Scientist: The target is a ubiquitin-like protein from Gelria sp. Kuro-4, possibly just one domain of it: MDKRSVNVKFLGEFRDLAGTEQMMVVLESRHTLRDLIHQLCKCVPMLQTLLLKPREEGLAPFSMILNGKEVYSLGDLSQIVPDGSEVTFFFWGVGG

The starting design is a 72-residue minibinder: MRRRRRRVAFSRSVRRYARALLFGALRGRQRLTREDMQESVEEVRRMGYPEEAEYFYDFQLDFLRAFGLFLP

Structure prediction before any mutation:
Amino acid sequence: MDKRSVNVKFLGEFRDLAGTEQMMVVLESRHTLRDLIHQLCKCVPMLQTLLLKPREEGLAPFSMILNGKEVYSLGDLSQIVPDGSEVTFFFWGVGG
Amino acid sequence: MRRRRRRVAFSRSVRRYARALLFGALRGRQRLTREDMQESVEEVRRMGYPEEAEYFYDFQLDFLRAFGLFLP
Repeated sequence: MDKRSVNVKFLGEFRDLAGTEQMMVVLESRHTLRDLIHQLCKCVPMLQTLLLKPREEGLAPFSMILNGKEVYSLGDLSQIVPDGSEVTFFFWGVGG
Repeated sequence: MRRRRRRVAFSRSVRRYARALLFGALRGRQRLTREDMQESVEEVRRMGYPEEAEYFYDFQLDFLRAFGLFLP
């Protein structure tokens, strides 16, 4: 009843690491972007290599798009993810 | 054989260009054609990043298809 569902989509390297183009993530309590990232790391440990990767030369290695709007600063991680939201992850680069 | 997978992060200049291009299209709901996309690949090459240009078409395609902005 208090569970919140987030539809997460993966592009590029995120898709390759996750092994899927999308997944539903359930957040049990507070549902900030930070909470979403932590839950993703628990559900799909391989994503840690991108989600927890430190900035290089001041550049974040990936971006998130929340309901069609880009969010990518550390301050934005406290942003609330509404129930039923779509969050897309993509890497600024490619493999191969 | 070159089958070792590795992540190739775009340089700062290419990321800035790509960001302006793709998020501009997303914000404006502008669909891009194959010709538009090839033109942007050539621009990345002209900026001095031929290796990154090799990947730029597929990178764009992923983004544009995810948001319904590719006009085939």

How does it sit?

Colleague: The binder's N-terminal loop runs along the target's tail, with Val8 and Phe10 forming backbone hydrogen bonds to target Val94 and Trp92. Binder Arg15, Arg19 and Phe23 in helix 1 surround that tryptophan. From helix 3, Phe59, Phe63 and Phe67 cover a strand surface that includes target Ile65, Thr88 and Phe90. These structures, and every change in binding we discuss, come from computation and are not confirmed by measurement.

Scientist: What does R15H/F63N do?

Colleague: It is predicted to impair binding severely, and the variant has no reliable placement. In the start, binder Arg15 lies against target Leu59 and Trp92, while Phe63 covers target Ile65 and Phe90. Histidine has less reach, and asparagine is small and polar for such a greasy patch. Either could be responsible, and the start remains our reference.

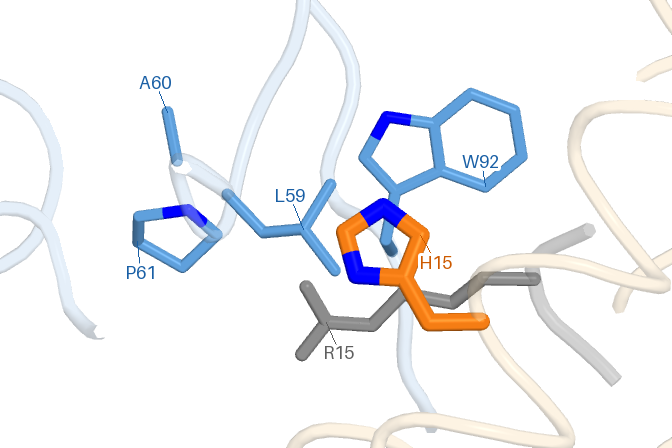
R15H near target Leu59, Ala60, Pro61 and Trp92, with the old side chain gray, the new one orange and target residues blue. Throughout, dashed lines are the polar contacts of just the one model drawn; the text counts only contacts that most of the models share.

Scientist: And R5H/D62E?

Colleague: This variant is expected to be a stronger binder and becomes the reference. Binder Glu62 in helix 3 keeps the aspartate's salt bridge to target Arg15 and hydrogen bond to the Gly12 backbone, and it also reaches target Leu11. Loop position 5 has no persistent contact with either side chain. The longer acid may help, but the pair doesn't separate the effects.

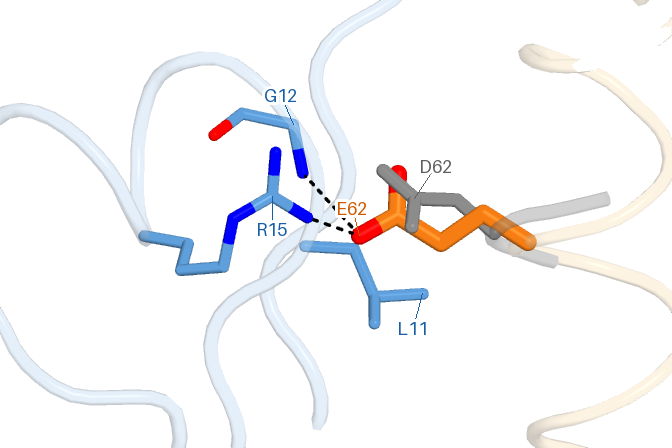
D62E beside target Leu11, Gly12 and Arg15.

Scientist: How about L26N?

Colleague: Predicted binding is essentially unchanged, so Leu26 stays. This helix 1 position trades nonpolar contact with target Ile65 for hydrogen bonds to Glu70 and the Gly68 backbone, while some other helix 1 contacts disappear. The gains and losses seem to cancel.

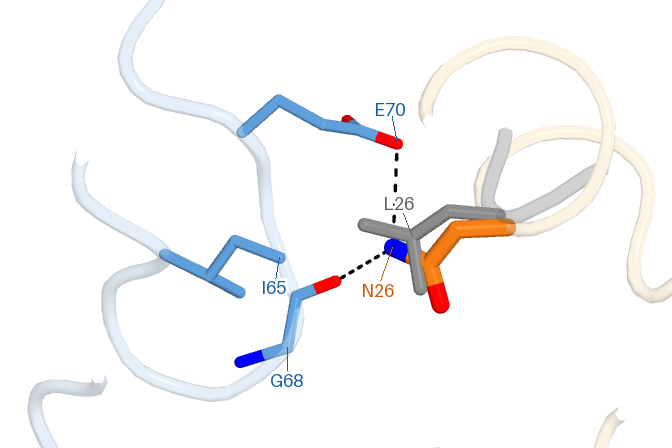
L26N with target Ile65, Gly68 and Glu70.

Scientist: What happens with R19Y/F63M?

Colleague: The calculation strongly disfavors it. Binder Tyr19 still touches target Tyr72 and Trp92, but a neutral hydrogen bond replaces the salt bridge to Glu70, and the Leu59 and Ser63 contacts go. Binder Met63 keeps target Phe90 and adds Leu11. A flexible chain may substitute poorly for a flat ring there, though the tyrosine could also be to blame.

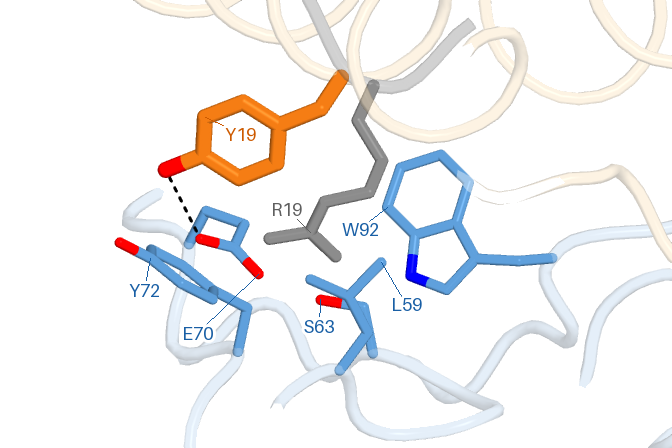
R19Y among target Leu59, Ser63, Glu70, Tyr72 and Trp92.

Scientist: And V8W/F67P?

Colleague: That is expected to be a much weaker binder, with no dependable bound arrangement. Tryptophan adds bulk where binder Val8 pairs with the backbone of target Val94. Proline removes the ring that rests against target Ile65 and Thr88, and it lacks the amide hydrogen that helix 3 would normally use. Both are plausible causes.

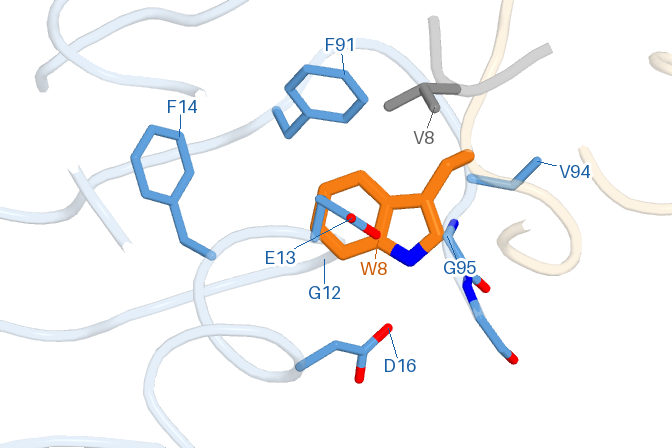
V8W, with the variant laid onto the earlier pose, near target Glu13, Phe91, Val94 and Gly95.

Scientist: What about V8I/L26K?

Colleague: It is computed to be unfavorable. Binder Ile8 preserves the backbone bond to target Val94. Lys26 leaves target Ile65 and hydrogen-bonds to the Gly68 backbone, and helix 1 loses contacts with target Leu59 and Trp92. Asparagine at 26 causes similar losses with no net cost, so these contacts don't fully explain the result.

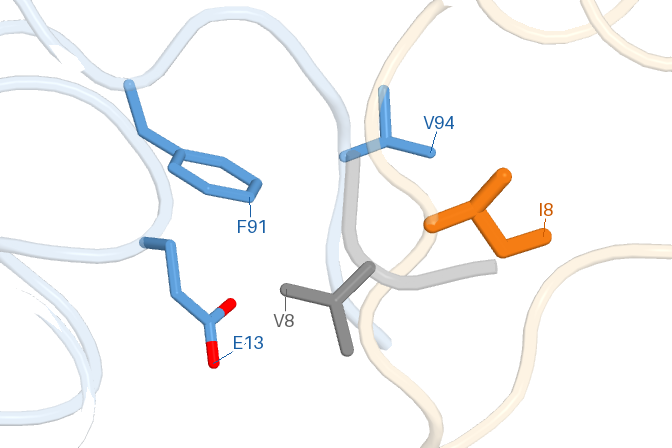
V8I near target Glu13, Phe91 and Val94.

Scientist: How does F23L fare?

Colleague: It is predicted to improve binding, and we carry it forward. Binder Leu23 in helix 1 stays against target Glu70 and Trp92 but gives up the phenylalanine's contacts with Ser63 and Ile65. The gain belongs to this one mutation, even though it touches less. Perhaps a smaller nonpolar side chain fits more comfortably beside the tryptophan.

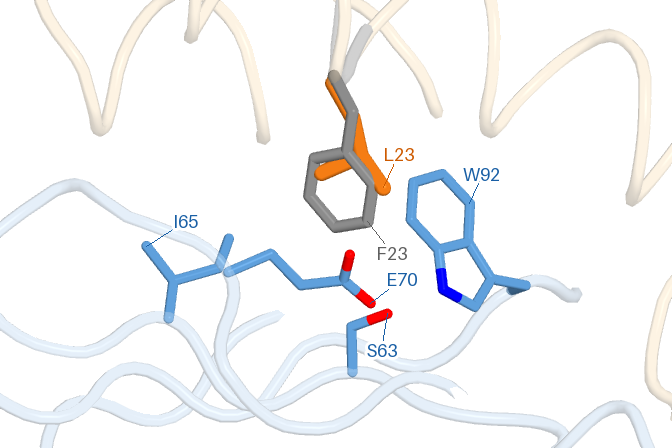
F23L with target Ser63, Ile65, Glu70 and Trp92.

Scientist: What about R15Q/R19A/L22A/A66G?

Colleague: The combination is computed to be highly unfavorable. Binder positions 15, 19 and 22 all still touch target Trp92, but replacing the arginines removes salt bridges to target Glu56 and Glu70 and hydrogen bonds to Leu59 and Ser63. Binder Gly66 loses target Leu11 and only grazes Lys9, and glycine tends to loosen helices. The losses may add up, but I can't apportion them.

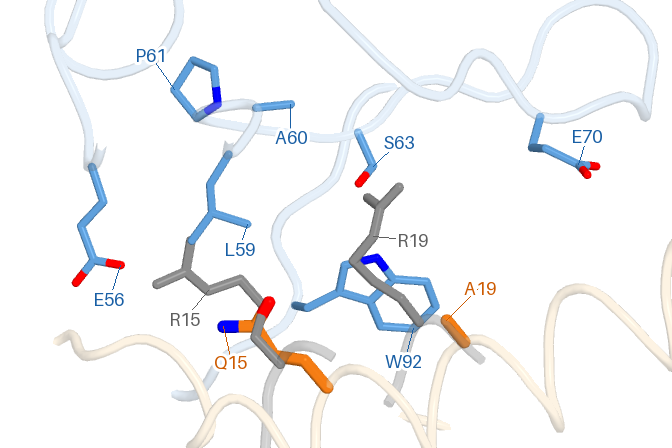
R15Q and R19A with target Glu56, Leu59, Ser63, Glu70 and Trp92.

Scientist: And H5R/R19A?

Colleague: The calculation disfavors this pair. In the current reference, binder His5 touches target Gly95, a contact arginine doesn't maintain. Binder Ala19 keeps target Trp92 but cannot bond to Ser63 or Glu70. The cost could come from either site.

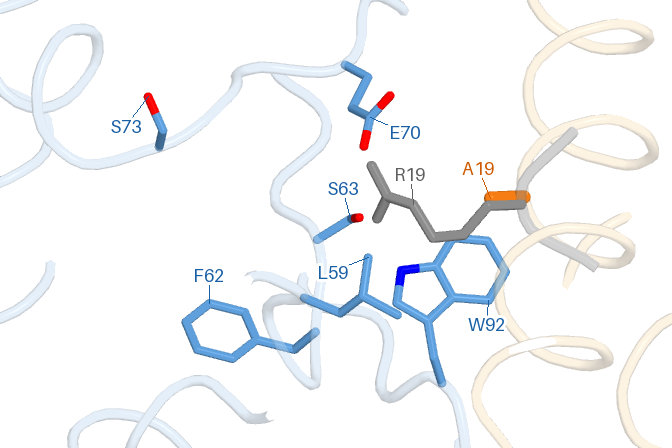
R19A near target Leu59, Ser63, Glu70 and Trp92.

Scientist: What does V8I/F63S give?

Colleague: A far weaker binder is expected, and its position on the target is uncertain. Serine is too small and polar to cover target Ile65 and Phe90 as binder Phe63 does. Since V8I/L26K keeps its pose with the same isoleucine, I suspect position 63, though that comparison involves an earlier reference.

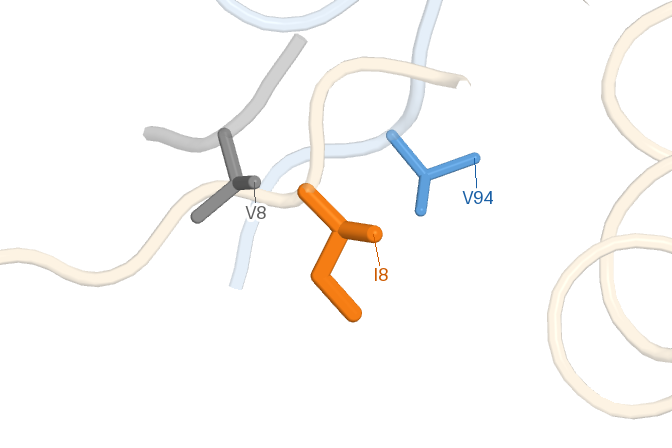
V8I beside target Val94.

Scientist: And F10D/L23F/L26T/E62T?

Colleague: It is predicted to impair binding greatly, with no trustworthy pose. Aspartate puts a charge where binder Phe10 lies along target Trp92, Gly93 and Val94. Thr62 cannot form the salt bridge to target Arg15, Thr26 offers target Ile65 less nonpolar surface, and Phe23 undoes a favored mutation. No single cause can be picked out.

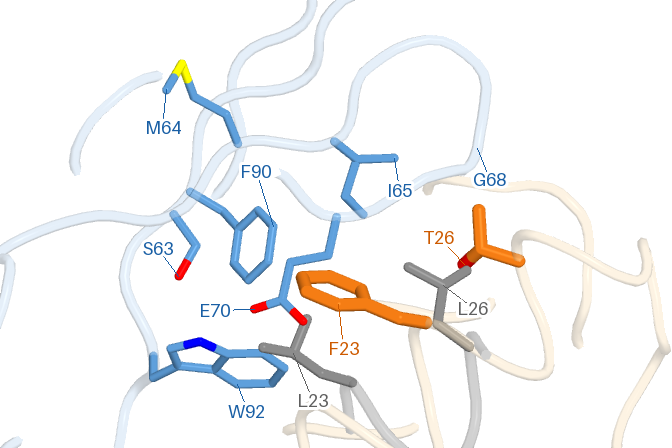
L23F and L26T with target Ile65, Gly68, Glu70, Phe90 and Trp92.

Scientist: How about R6A/L22Y?

Colleague: That variant is disfavored by the calculation. The binder's loop loses the backbone hydrogen bond from position 6 to target Gly96. Alanine could make that bond too, so the loop may be settling differently. Binder Tyr22 touches target Trp92 just as leucine does, so the contacts say little about its share.

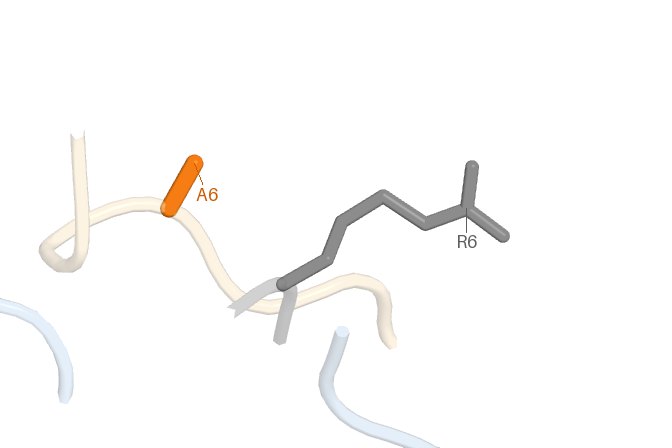
R6A, with the old binder laid onto the new pose and no target residue close enough to draw.

Scientist: What happens with R4H/R19A/E39A/A66S?

Colleague: It is computed to be favorable and becomes the reference. Binder Ser66 in helix 3 hydrogen-bonds to target Lys9 through side chain and backbone, replacing alanine's contact with Leu11. Binder Ala19 again keeps only target Trp92. Position 4 in the loop and position 39 in helix 2 have no lasting contact before or after. The pose shifts, bringing binder Ala9 against target Phe91 while some contacts with Leu59, Trp92 and Val94 fade. The serine may contribute, but nothing isolates it. Arg19's salt bridge is evidently dispensable in this setting.

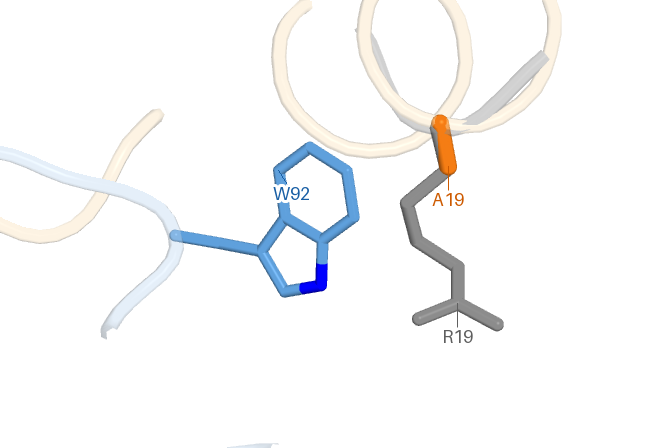
R19A beside target Trp92, with the old binder laid onto the new pose.

Scientist: And E62D?

Colleague: The calculation is about indifferent, so Glu62 stays. Binder Asp62 makes the same contacts with target Leu11, Gly12 and Arg15. Charge seems to matter more than length here, which cautions against crediting glutamate for the R5H/D62E gain.

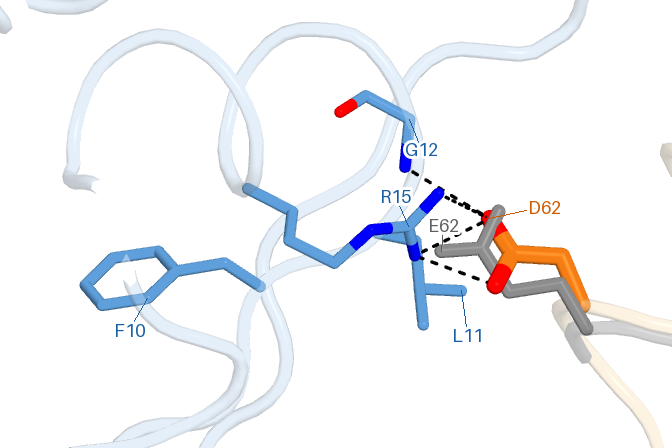
E62D with target Phe10, Leu11, Gly12 and Arg15.

Scientist: What about L23I?

Colleague: It is expected to bind about equally well, and we keep leucine. Binder Ile23 loses contact with target Glu70 but retains Trp92. That suggests a medium-sized nonpolar group against the tryptophan is enough, however it branches.

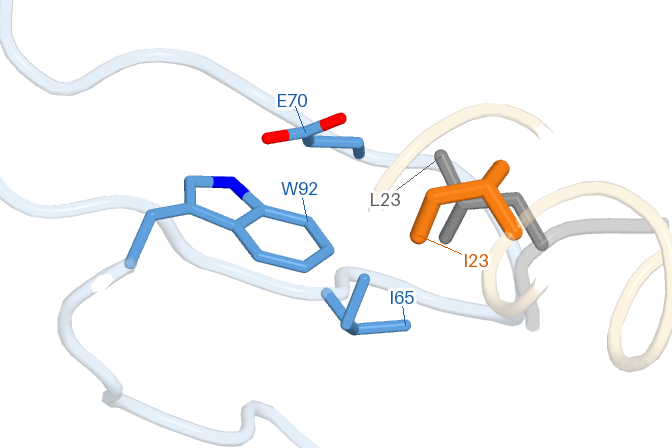
L23I near target Ile65, Glu70 and Trp92.

Scientist: And L22I/F67Y?

Colleague: The calculation disfavors it by a wide margin. Binder Ile22 meets target Trp92 more fully than leucine does. Tyr67 keeps target Ile65 and turns the Thr88 contact into a hydrogen bond, while binder Ala9 loses target Phe91. Burying a hydroxyl may be costly, or isoleucine may suit helix 1 less well, but the contacts don't account for so large a drop.

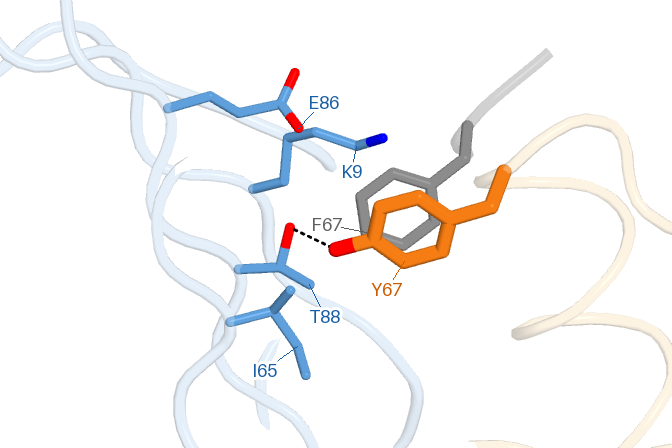
F67Y among target Lys9, Ile65, Glu86 and Thr88.

Scientist: Which design comes out best overall?

Colleague: The one carrying R4H/R5H/R19A/F23L/E39A/D62E/A66S, which has a confidently modelled interface and is expected to be a much stronger binder than the start. Its sequence is: MRRHHRRVAFSRSVRRYAAALLLGALRGRQRLTREDMQASVEEVRRMGYPEEAEYFYDFQLEFLRSFGLFLP

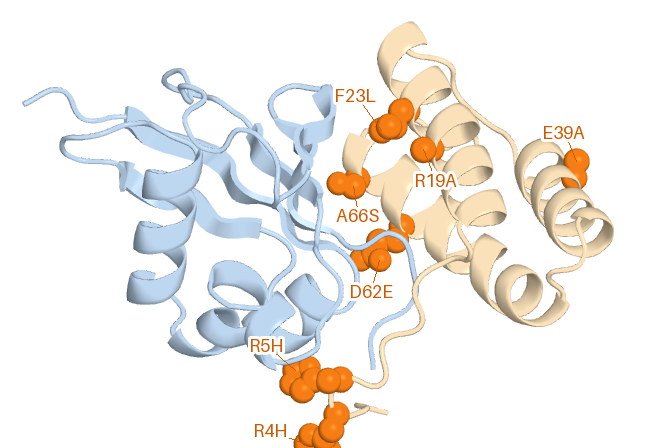
The final complex, with the target pale blue, the binder pale orange and side chains that differ from the start as orange spheres.

Scientist: So what does this target want from a binder?

Colleague: The predictions favor a loop that pairs with the target's tail through the backbones of binder Val8 and Phe10, and nonpolar surface around target Trp92. Binder Phe10, Ala18, Ala19 and Phe59 supply that surface, along with position 23, where leucine is preferred to phenylalanine and isoleucine does about as well. Binder Arg15 also flanks the tryptophan and, in the final design, forms a salt bridge to target Glu70.

On helix 3, they favor phenylalanines at 63 and 67 over target Phe90, Ile65 and Thr88, and either acid at 62 facing target Arg15. Serine at 66 can reach target Lys9, while position 26 accepts leucine or asparagine.

They discourage replacing binder Phe10, Arg15, Phe63 or Phe67, although that evidence comes entirely from combined mutations. Nor do they reward contacts for their own sake, since new hydrogen bonds appear in neutral and disfavored variants as well as in a favored one.